# Side-chain changes in an antibody Fv against a bacterial 4Fe-4S ferredoxin

The surface that this antibody fragment covers on its target, a bacterial 4Fe-4S ferredoxin, spans a cysteine-rich loop, a short helix, the following loop and a strand. Exposed leucine, methionine and valine side chains lie there among charged residues and accessible backbone groups.

The target sequence is: MTKQKPKGTRKKKCIVEINREWCKGCGICIAFCPKGALTGGDDDKACWSPENCICCGACELRCPDMAIEVKQE

The starting design is: VH: EVKLVESGGGLVQPGGSLTLSCATSGFDLEYSLMYWVRQTPEKRLEWVAYIIGPGNEIYYSDAVKGRFTISRDNAKNTLFLQMSRLKSEDTAVYYCARRFGFSKVYWGQGTSVTVSS VL: DVVMTQTPLSLPVSLGDQASISCRSSQSLLTYNRDGGLHWYLQKPGQSPKLLIYKLSRRASGVPDRFSGSGSGTDFTLKISRVEAEDLGVYFCSQLGPDLRVTFGGGTKLEIK

The predicted pose of the binder on its target:
């Protein structure tokens, strides 16, 4: 059975994992995300929304606590 | 698959200009972290410039600042390096590279630039 | 700017030997809050450099487990437990910080004795 995704501008999918134990809530990844795919929760720690993510990988590189890992599918 | 192909290298006299191209495919150039990295005749690797993301965040090494310009044409999937006021020290193989996080770095095959009288 | 110094510049080995390459940074690589800004590349003859080890000790995809990276602060080591012919080439250490600037060591040529 072949699954066909809807036609559109969606980019290649990825998974953004945030280690909430390591994240200190500095907000750097949120400020630099070009598509607003990262937001702060009530604890200021980053929360990822896959809908807006373009899978650029930059948040992983900029996190000073190394709390973010971006994996391509 | 990610592909990067550099072109535009050649022999140029000191003070001259040259524009390098990097043809890309298999990823979205507009949102990617892209580098130019050069390898000198002594085989040393030196980063030259980078450009990232839709905000056109651009940085140059001190060795090339004010002389080189990194740019891209997203519609043509092409990264550029415009080089001016070339010096003998700029002689190198120039690579374009794409970095995706820590774990993935893709390199082209390189294009050779020789600055000599 | 962070200066990366590699030793030795040339490392002759016999196949099957253990090899060890050192990299020293001029400043602590705790520019991240964790040691992990140190990476290794291998450039085989006639090829472009390829990522070998990232974040100090993690192997890139397809890299065999005979490669291991270690170190902290300013002193880092790449070890190859049993050198094979496909491992020959030039090894570069590299630092990458949150400012996305990259510097490379001068390279270590691994070659047959």

All structures and outcomes are computed rather than measured, each effect coming from a comparison of predicted interfaces. Residues are numbered sequentially along each chain, not by an antibody convention.

## 1. Heavy-chain p.Glu57His with light-chain p.Gly37Asn

If heavy-chain p.Glu57His and light-chain p.Gly37Asn were made, binding would be expected to suffer. Heavy-chain Glu57, in CDR-H2, forms a salt bridge with target Arg62, while light-chain Gly37, in CDR-L1, only grazes target Met66. The variant cannot be placed reliably on the target. Histidine lacks the negative charge that suits arginine, although either change could be responsible. The starting design remains the running best.

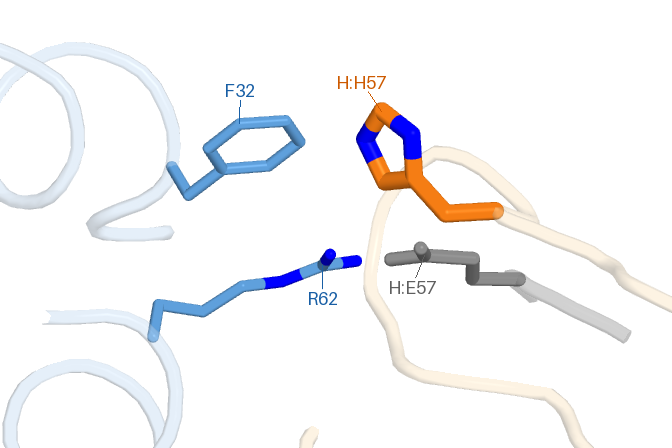
Heavy-chain p.Glu57His is shown near target Phe32 and Arg62, with the old side chain gray, the new one orange and target residues blue. Dashes in these pictures mark polar contacts in a single prediction; some don't hold up in repeat predictions, and the text doesn't count them.

## 2. Heavy-chain p.Asp28Trp and p.Ile52Glu

Carrying heavy-chain p.Asp28Trp and p.Ile52Glu, the Fv is predicted to bind more weakly than the running best. Its Asp28, in CDR-H1, has no consistent partner, and its Ile52, in CDR-H2, just reaches target Ala58 and Arg62. These marginal contacts do not explain the result, and the variant yields no dependable binding geometry. Neither change is kept.

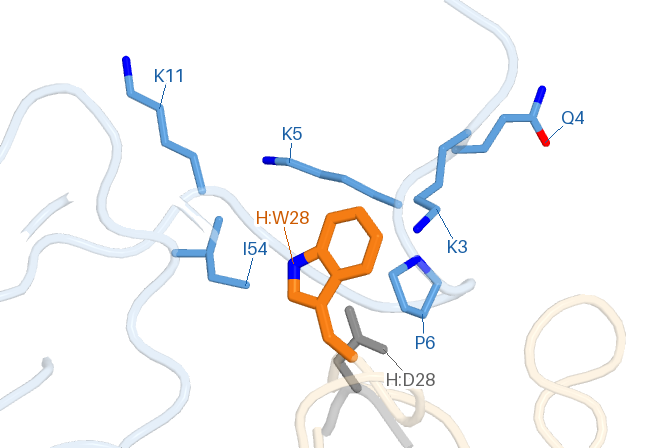
Heavy-chain p.Asp28Trp is shown with target Lys3 to Pro6, Lys11 and Ile54.

## 3. Light-chain p.Tyr32Thr

Swapped into the running best, light-chain p.Tyr32Thr leaves predicted binding about the same. This CDR-L1 tyrosine hydrogen-bonds to the backbone of target Leu61 and rests against target Met66, whereas threonine bonds to target Asp65. Light-chain Asn33 loses its hydrogen bonds to target Pro64 and Asp65, and light-chain Pro98 gains contact with that proline. The exchanges apparently balance, and tyrosine is retained.

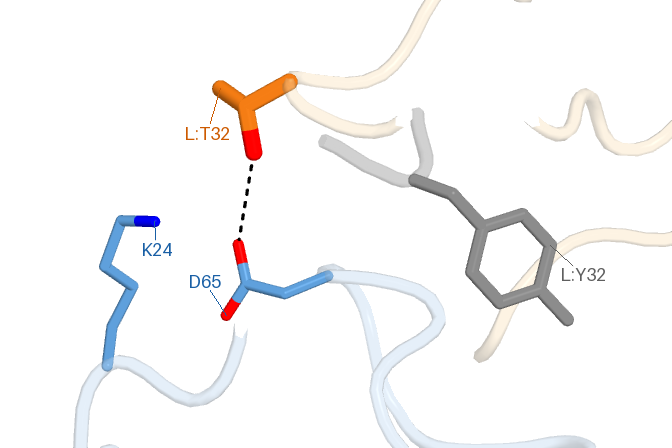
Light-chain p.Tyr32Thr is shown near target Lys24 and Asp65, with the old binder laid onto the new pose.

## 4. Heavy-chain p.Phe102Pro with light-chain p.Arg34Gly

In the presence of heavy-chain p.Phe102Pro and light-chain p.Arg34Gly, modelled binding appears diminished. The CDR-H3 phenylalanine lies against target Glu60, Leu61 and Met66, and its backbone hydrogen-bonds to that glutamate. The CDR-L1 arginine covers target Trp22 and Met66 and bonds to the backbone of target Asp65. Proline has no amide hydrogen to donate and glycine has no side chain, so either could explain why the variant finds no clear placement. Both are discarded.

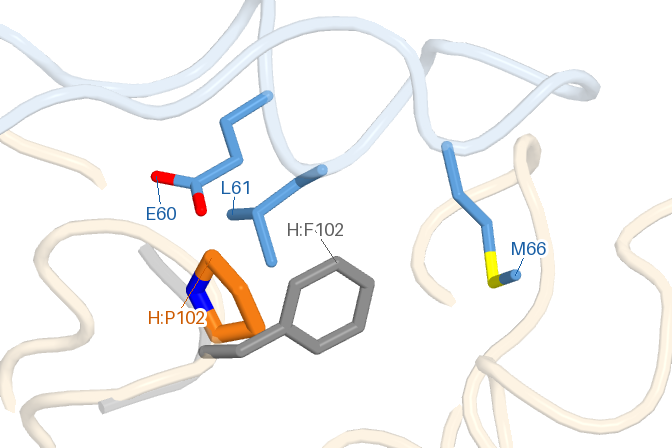
Heavy-chain p.Phe102Pro is shown with target Glu60, Leu61 and Met66.

## 5. Heavy-chain p.Phe100Leu and p.Gly101Trp

Checked in silico, heavy-chain p.Phe100Leu with p.Gly101Trp looks like an upgrade in predicted binding. In CDR-H3, Phe100 originally covers target Cys55, Cys56, Gly57, Val70 and Gln72, while the adjacent glycine makes little contact. Leucine keeps only target Cys56, and tryptophan takes over the rest, its broad ring plausibly suiting the surface left open by target Gly57.

Elsewhere, heavy-chain Lys104 loses its hydrogen bond to target Gln72, and light-chain Tyr32 leaves target Leu61 and Met66 for Asp65. Light-chain Pro98 and Leu100 gain contact with target Pro64 and Arg62, respectively. Both changes enter the running best, though this trial does not separate their effects.

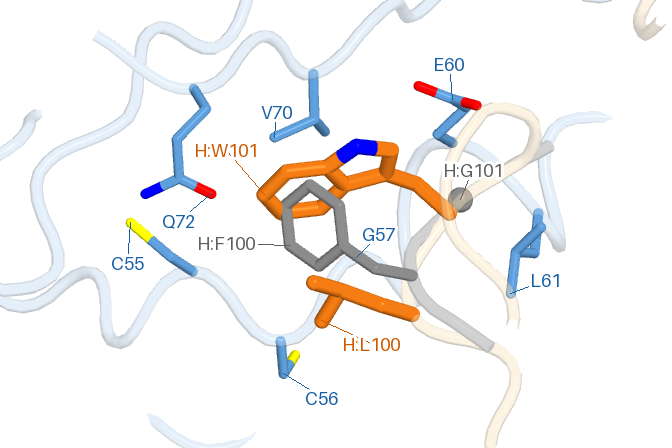
Heavy-chain p.Phe100Leu and p.Gly101Trp are shown with target Cys55 to Gly57, Val70 and Gln72.

## 6. Heavy-chain p.Trp101Gly with light-chain p.Gly36Gln

If heavy-chain p.Trp101Gly and light-chain p.Gly36Gln were made, predicted binding would be compromised. Removing the tryptophan gives up its packing against target Cys55, Gly57, Val70 and Gln72, leaving only glancing contacts. Light-chain position 36, in CDR-L1, merely brushes target Met66 with either residue, so the missing ring is the likelier cause. The running best stands.

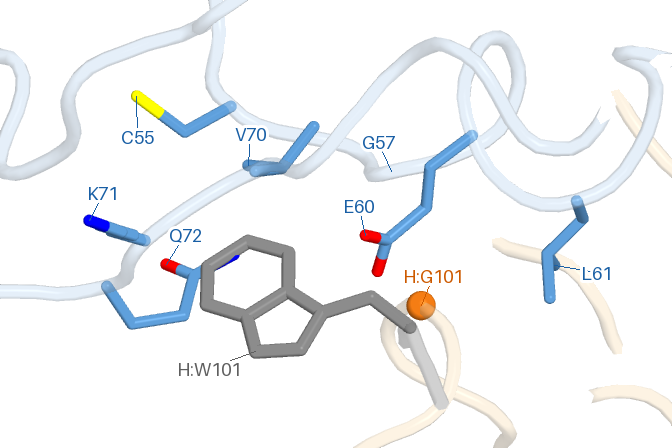
Heavy-chain p.Trp101Gly is shown with target Cys55, Gly57, Val70 and Gln72.

## 7. Light-chain p.Thr31Arg and p.Gly97Ser

Carrying light-chain p.Thr31Arg and p.Gly97Ser, the Fv is predicted to be a stronger binder than the running best. The short CDR-L1 threonine scarcely reaches target Pro64 and Met66. Arginine lies against both and hydrogen-bonds to the backbone of target Leu61 and Cys63, where carbonyls near the end of the helix should welcome a positively charged donor.

Light-chain position 97, in CDR-L3, stays at the fringe of target Leu61, while light-chain Tyr32 and Pro98 release target Asp65 and Pro64. The contacts point to arginine without excluding a role for serine, and both are carried forward.

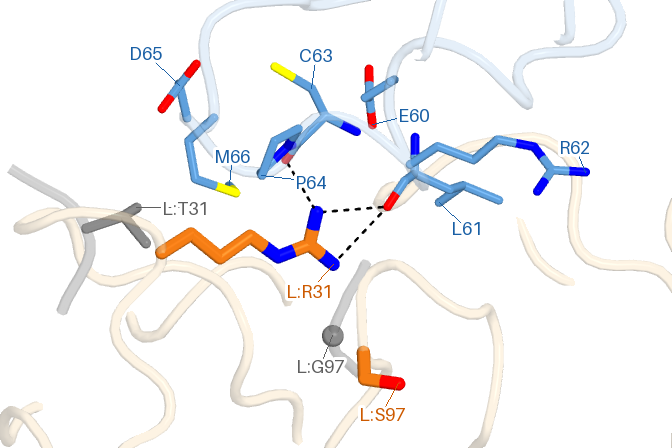
Light-chain p.Thr31Arg and p.Gly97Ser are shown with target Glu60 to Met66.

## 8. Light-chain p.Arg34Phe

Swapped into the running best, light-chain p.Arg34Phe impairs predicted binding. Phenylalanine preserves the packing against target Trp22 and Met66 but cannot reproduce arginine's hydrogen bonds to the backbone of target Trp22 and Asp65. Light-chain Arg31 also loses its bond to target Leu61. Nonpolar contact alone seems insufficient here, and arginine stays.

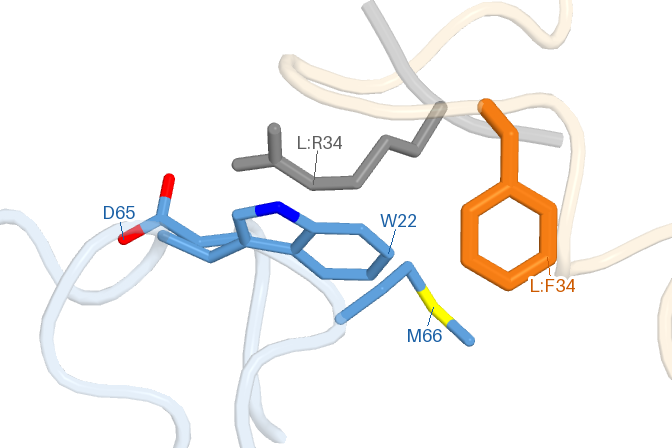
Light-chain p.Arg34Phe is shown with target Trp22, Asp65 and Met66.

## 9. Heavy-chain p.Leu100Tyr and p.Trp101Gly

In the presence of heavy-chain p.Leu100Tyr and p.Trp101Gly, computed binding appears greatly diminished. The pair removes both the leucine on target Cys56 and the tryptophan spanning target Cys55, Gly57, Val70 and Gln72, and no trustworthy complex emerges. A tyrosine one position earlier apparently cannot stand in for tryptophan, and may carry its own cost. Neither change is adopted.

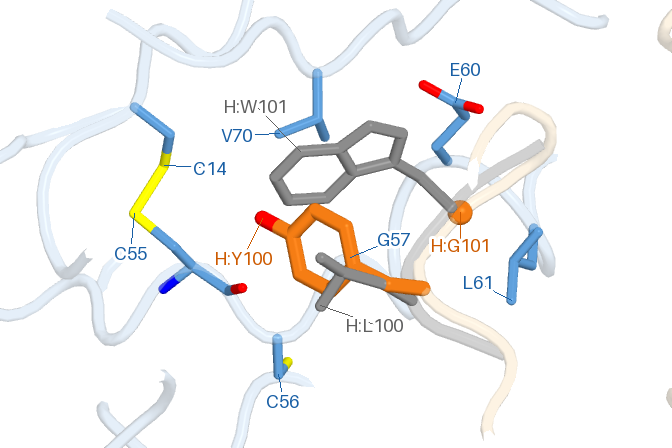
Heavy-chain p.Leu100Tyr and p.Trp101Gly are laid onto the earlier design's pose near target Cys14, Cys55 to Gly57 and Val70.

## 10. Heavy-chain p.Tyr31Arg

Checked in silico, heavy-chain p.Tyr31Arg looks like a severe downgrade in predicted binding. This CDR-H1 tyrosine sits against target Pro34, Lys35 and Ile54 and hydrogen-bonds to the lysine. Arginine would remove the aromatic ring and bring a positive charge close to another, an inferred explanation because the variant's placement is uncertain. Tyrosine is kept.

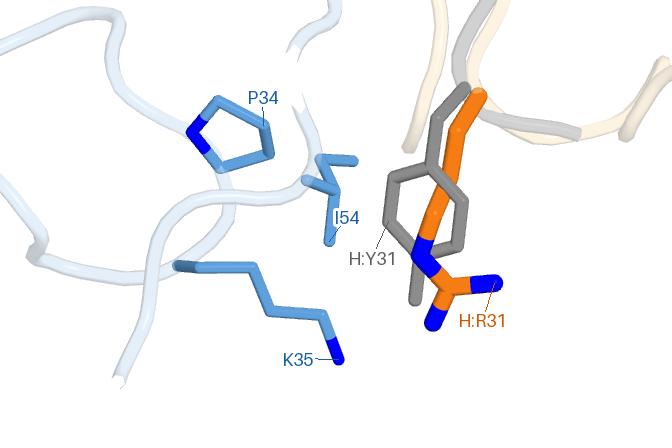
Heavy-chain p.Tyr31Arg is shown with target Pro34, Lys35 and Ile54.

## 11. Heavy-chain p.Leu100Phe

If heavy-chain p.Leu100Phe were made, binding would be expected to improve. Leucine rests on target Cys56, whereas the restored phenylalanine only skims target Cys55 to Ala58 and Leu61. The gains occur nearby: heavy-chain Trp101 now meets target Glu60, and heavy-chain Lys104 recovers its hydrogen bond to target Gln72. Phenylalanine may therefore help by shaping CDR-H3, which suggests that the gain in trial 5 comes from tryptophan. The change joins the running best.

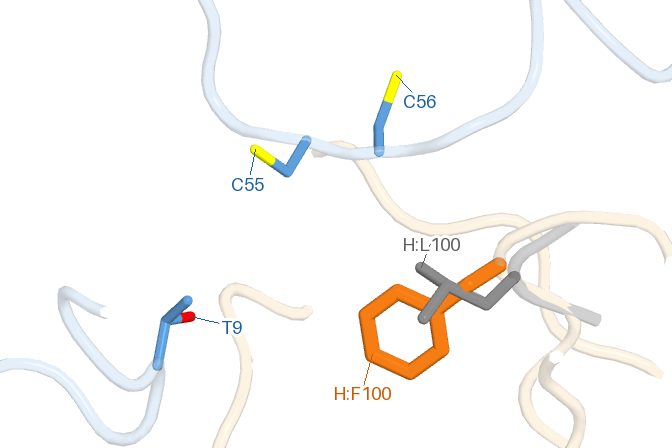
Heavy-chain p.Leu100Phe is shown with target Thr9, Cys55 and Cys56.

## 12. Heavy-chain p.Tyr31Phe with light-chain p.Leu100Phe

Carrying heavy-chain p.Tyr31Phe and light-chain p.Leu100Phe, the Fv is predicted to bind far more weakly than the running best. The heavy-chain ring keeps its packing but, lacking a hydroxyl, loses the hydrogen bond to target Lys35. The light-chain phenylalanine, in CDR-L3, contacts target Leu61 and Arg62 as leucine does.

However, light-chain Arg34 loses its bond to target Asp65, light-chain Leu96 leaves target Leu61, and light-chain Tyr32 shifts from target Lys24 to Pro64 and Asp65. The missing hydroxyl and the added bulk may both contribute, and the pair is dropped.

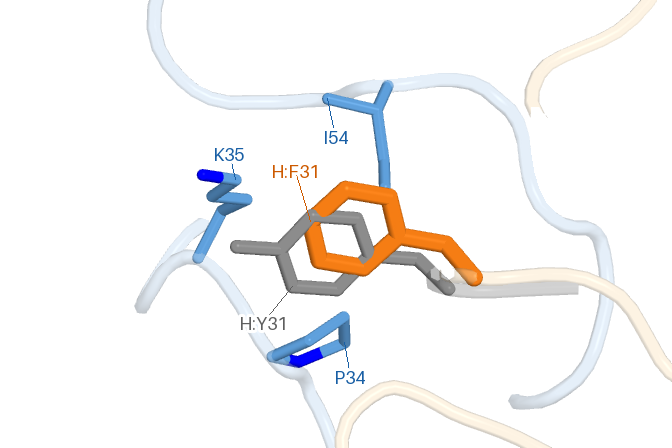
Heavy-chain p.Tyr31Phe is shown with target Pro34, Lys35 and Ile54.

## 13. Heavy-chain p.Trp101Gly with light-chain p.Arg31Lys

Swapped into the running best, heavy-chain p.Trp101Gly and light-chain p.Arg31Lys sharply impair modelled binding. Glycine cannot supply the tryptophan's packing or the hydrogen bond it now makes to the backbone of target Val70. Lysine keeps arginine's charge but is probably less able to bridge the backbone of target Leu61 and Cys63. The variant has no well-defined position on the target, and the running best is unchanged.

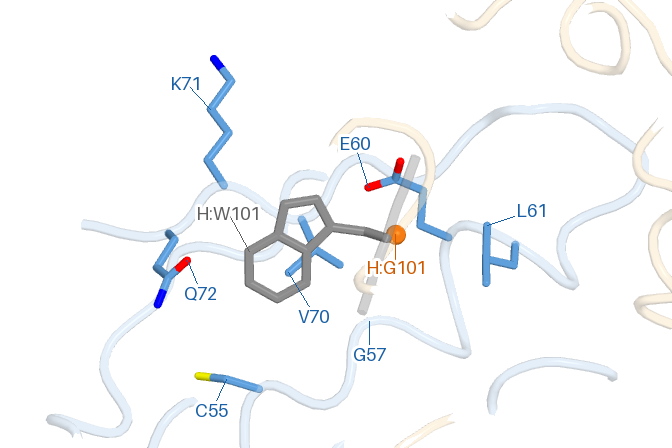
Heavy-chain p.Trp101Gly is shown with target Cys55, Gly57, Glu60, Val70 and Gln72.

## 14. Heavy-chain p.Ser103Phe with light-chain p.Lys55Thr

In the presence of heavy-chain p.Ser103Phe and light-chain p.Lys55Thr, predicted binding appears much reduced. The CDR-H3 serine lightly contacts target Glu60, and the CDR-L2 lysine lies along target Met66. Phenylalanine might crowd its loop and threonine might fall short of the methionine, but there is no reliable structure to decide. Both are set aside.

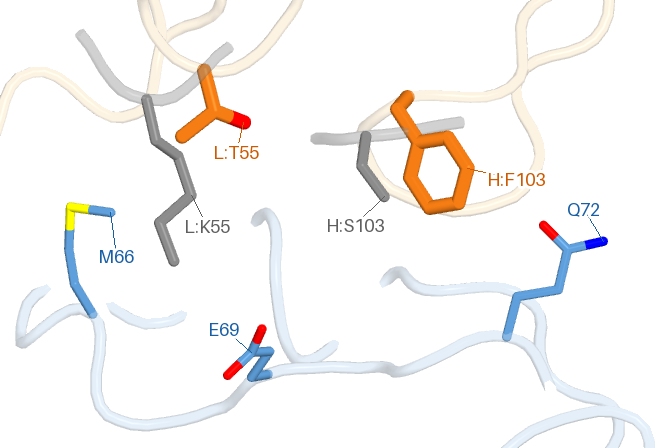
Light-chain p.Lys55Thr and heavy-chain p.Ser103Phe are shown with target Met66, Glu69 and Gln72.

## 15. Heavy-chain p.Asp28Asn and p.Phe102Val

Checked in silico, heavy-chain p.Asp28Asn with p.Phe102Val looks like a large downgrade in expected binding. The aspartate has no persistent target contact, so suspicion falls on valine, which is probably too small to cover target Glu60, Leu61 and Met66 as phenylalanine does. The variant's binding geometry is unresolved, and neither change is retained.

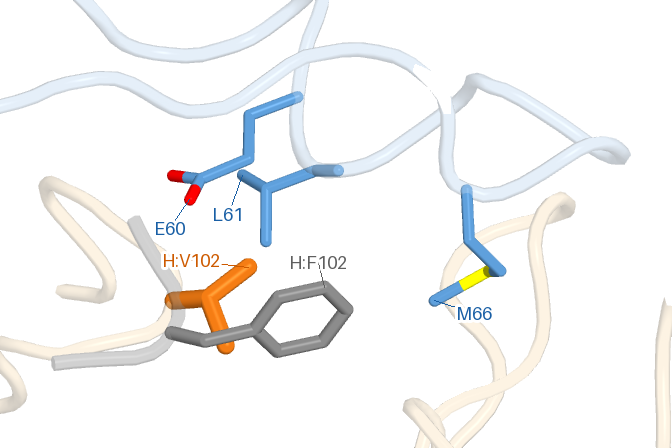
Heavy-chain p.Phe102Val is shown with target Glu60, Leu61 and Met66.

## 16. Heavy-chain p.Tyr31Trp and p.Ser103Asp

If heavy-chain p.Tyr31Trp and p.Ser103Asp were made, predicted binding would be severely compromised. The new tryptophan still covers target Pro34, Lys35 and Ile54 but lacks the hydrogen bond to the lysine. Aspartate loses serine's faint contact with target Glu60, perhaps through charge repulsion.

Heavy-chain Trp101 also trades target Cys55, Gly57 and Glu60 for Cys14, while heavy-chain Phe100 settles onto target Cys55 and Cys56. Either change could underlie the loss, and neither is kept.

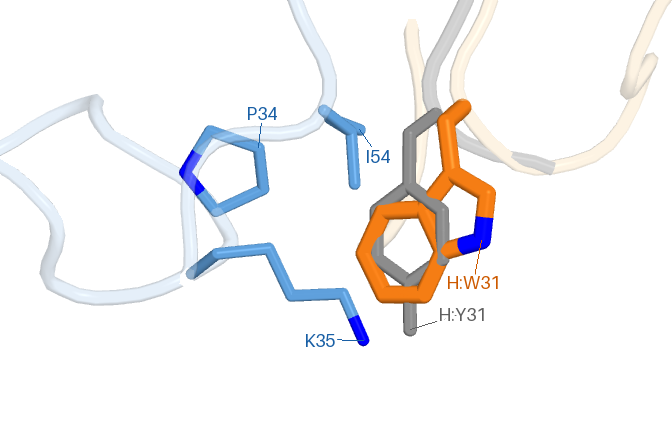
Heavy-chain p.Tyr31Trp is shown with target Pro34, Lys35 and Ile54.

## The resulting design and the target's preferences

The overall best design is that of trial 11, which is predicted to bind far better than the start and has a confidently modelled interface. It differs from the start by heavy-chain p.Gly101Trp and light-chain p.Thr31Arg and p.Gly97Ser.

Its sequence is: VH: EVKLVESGGGLVQPGGSLTLSCATSGFDLEYSLMYWVRQTPEKRLEWVAYIIGPGNEIYYSDAVKGRFTISRDNAKNTLFLQMSRLKSEDTAVYYCARRFWFSKVYWGQGTSVTVSS VL: DVVMTQTPLSLPVSLGDQASISCRSSQSLLRYNRDGGLHWYLQKPGQSPKLLIYKLSRRASGVPDRFSGSGSGTDFTLKISRVEAEDLGVYFCSQLSPDLRVTFGGGTKLEIK

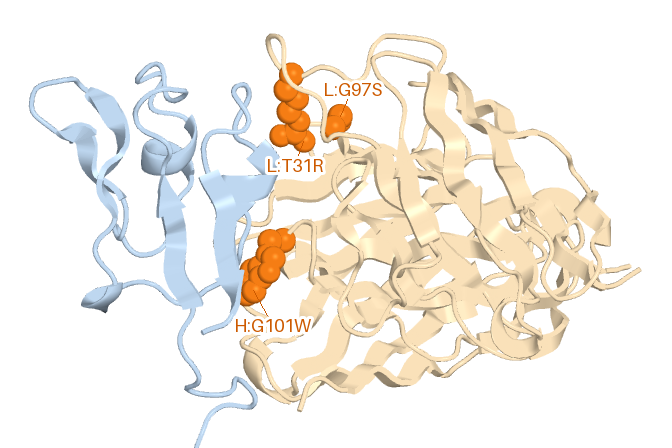
The whole final complex is shown with the target pale blue, the binder pale orange and side chains that differ from the start as orange spheres.

In the heavy chain, the predictions favor aromatic residues: Trp101 across target Cys55, Gly57, Glu60, Val70 and Gln72, Phe102 over target Leu61 and Met66, and phenylalanine in preference to leucine at position 100. Heavy-chain position 31 favors tyrosine, the only residue tried that is seen both to pack against target Lys35 and to hydrogen-bond to it.

In the light chain, they favor arginines at positions 31 and 34, which lie against target Met66 while donating hydrogen bonds to the target backbone. The best design also keeps salt bridges from heavy-chain Glu57 to target Arg62 and from light-chain Arg58 to target Glu69, although neither is tested alone. Light-chain position 32 tolerates threonine in the starting design.

The predictions argue most directly against arginine at heavy-chain position 31 and phenylalanine at light-chain position 34. With less certainty, because the evidence comes from paired changes, they also discourage shrinking heavy-chain Trp101 or Phe102, shortening light-chain Lys55, and placing bulk or negative charge at heavy-chain Ser103.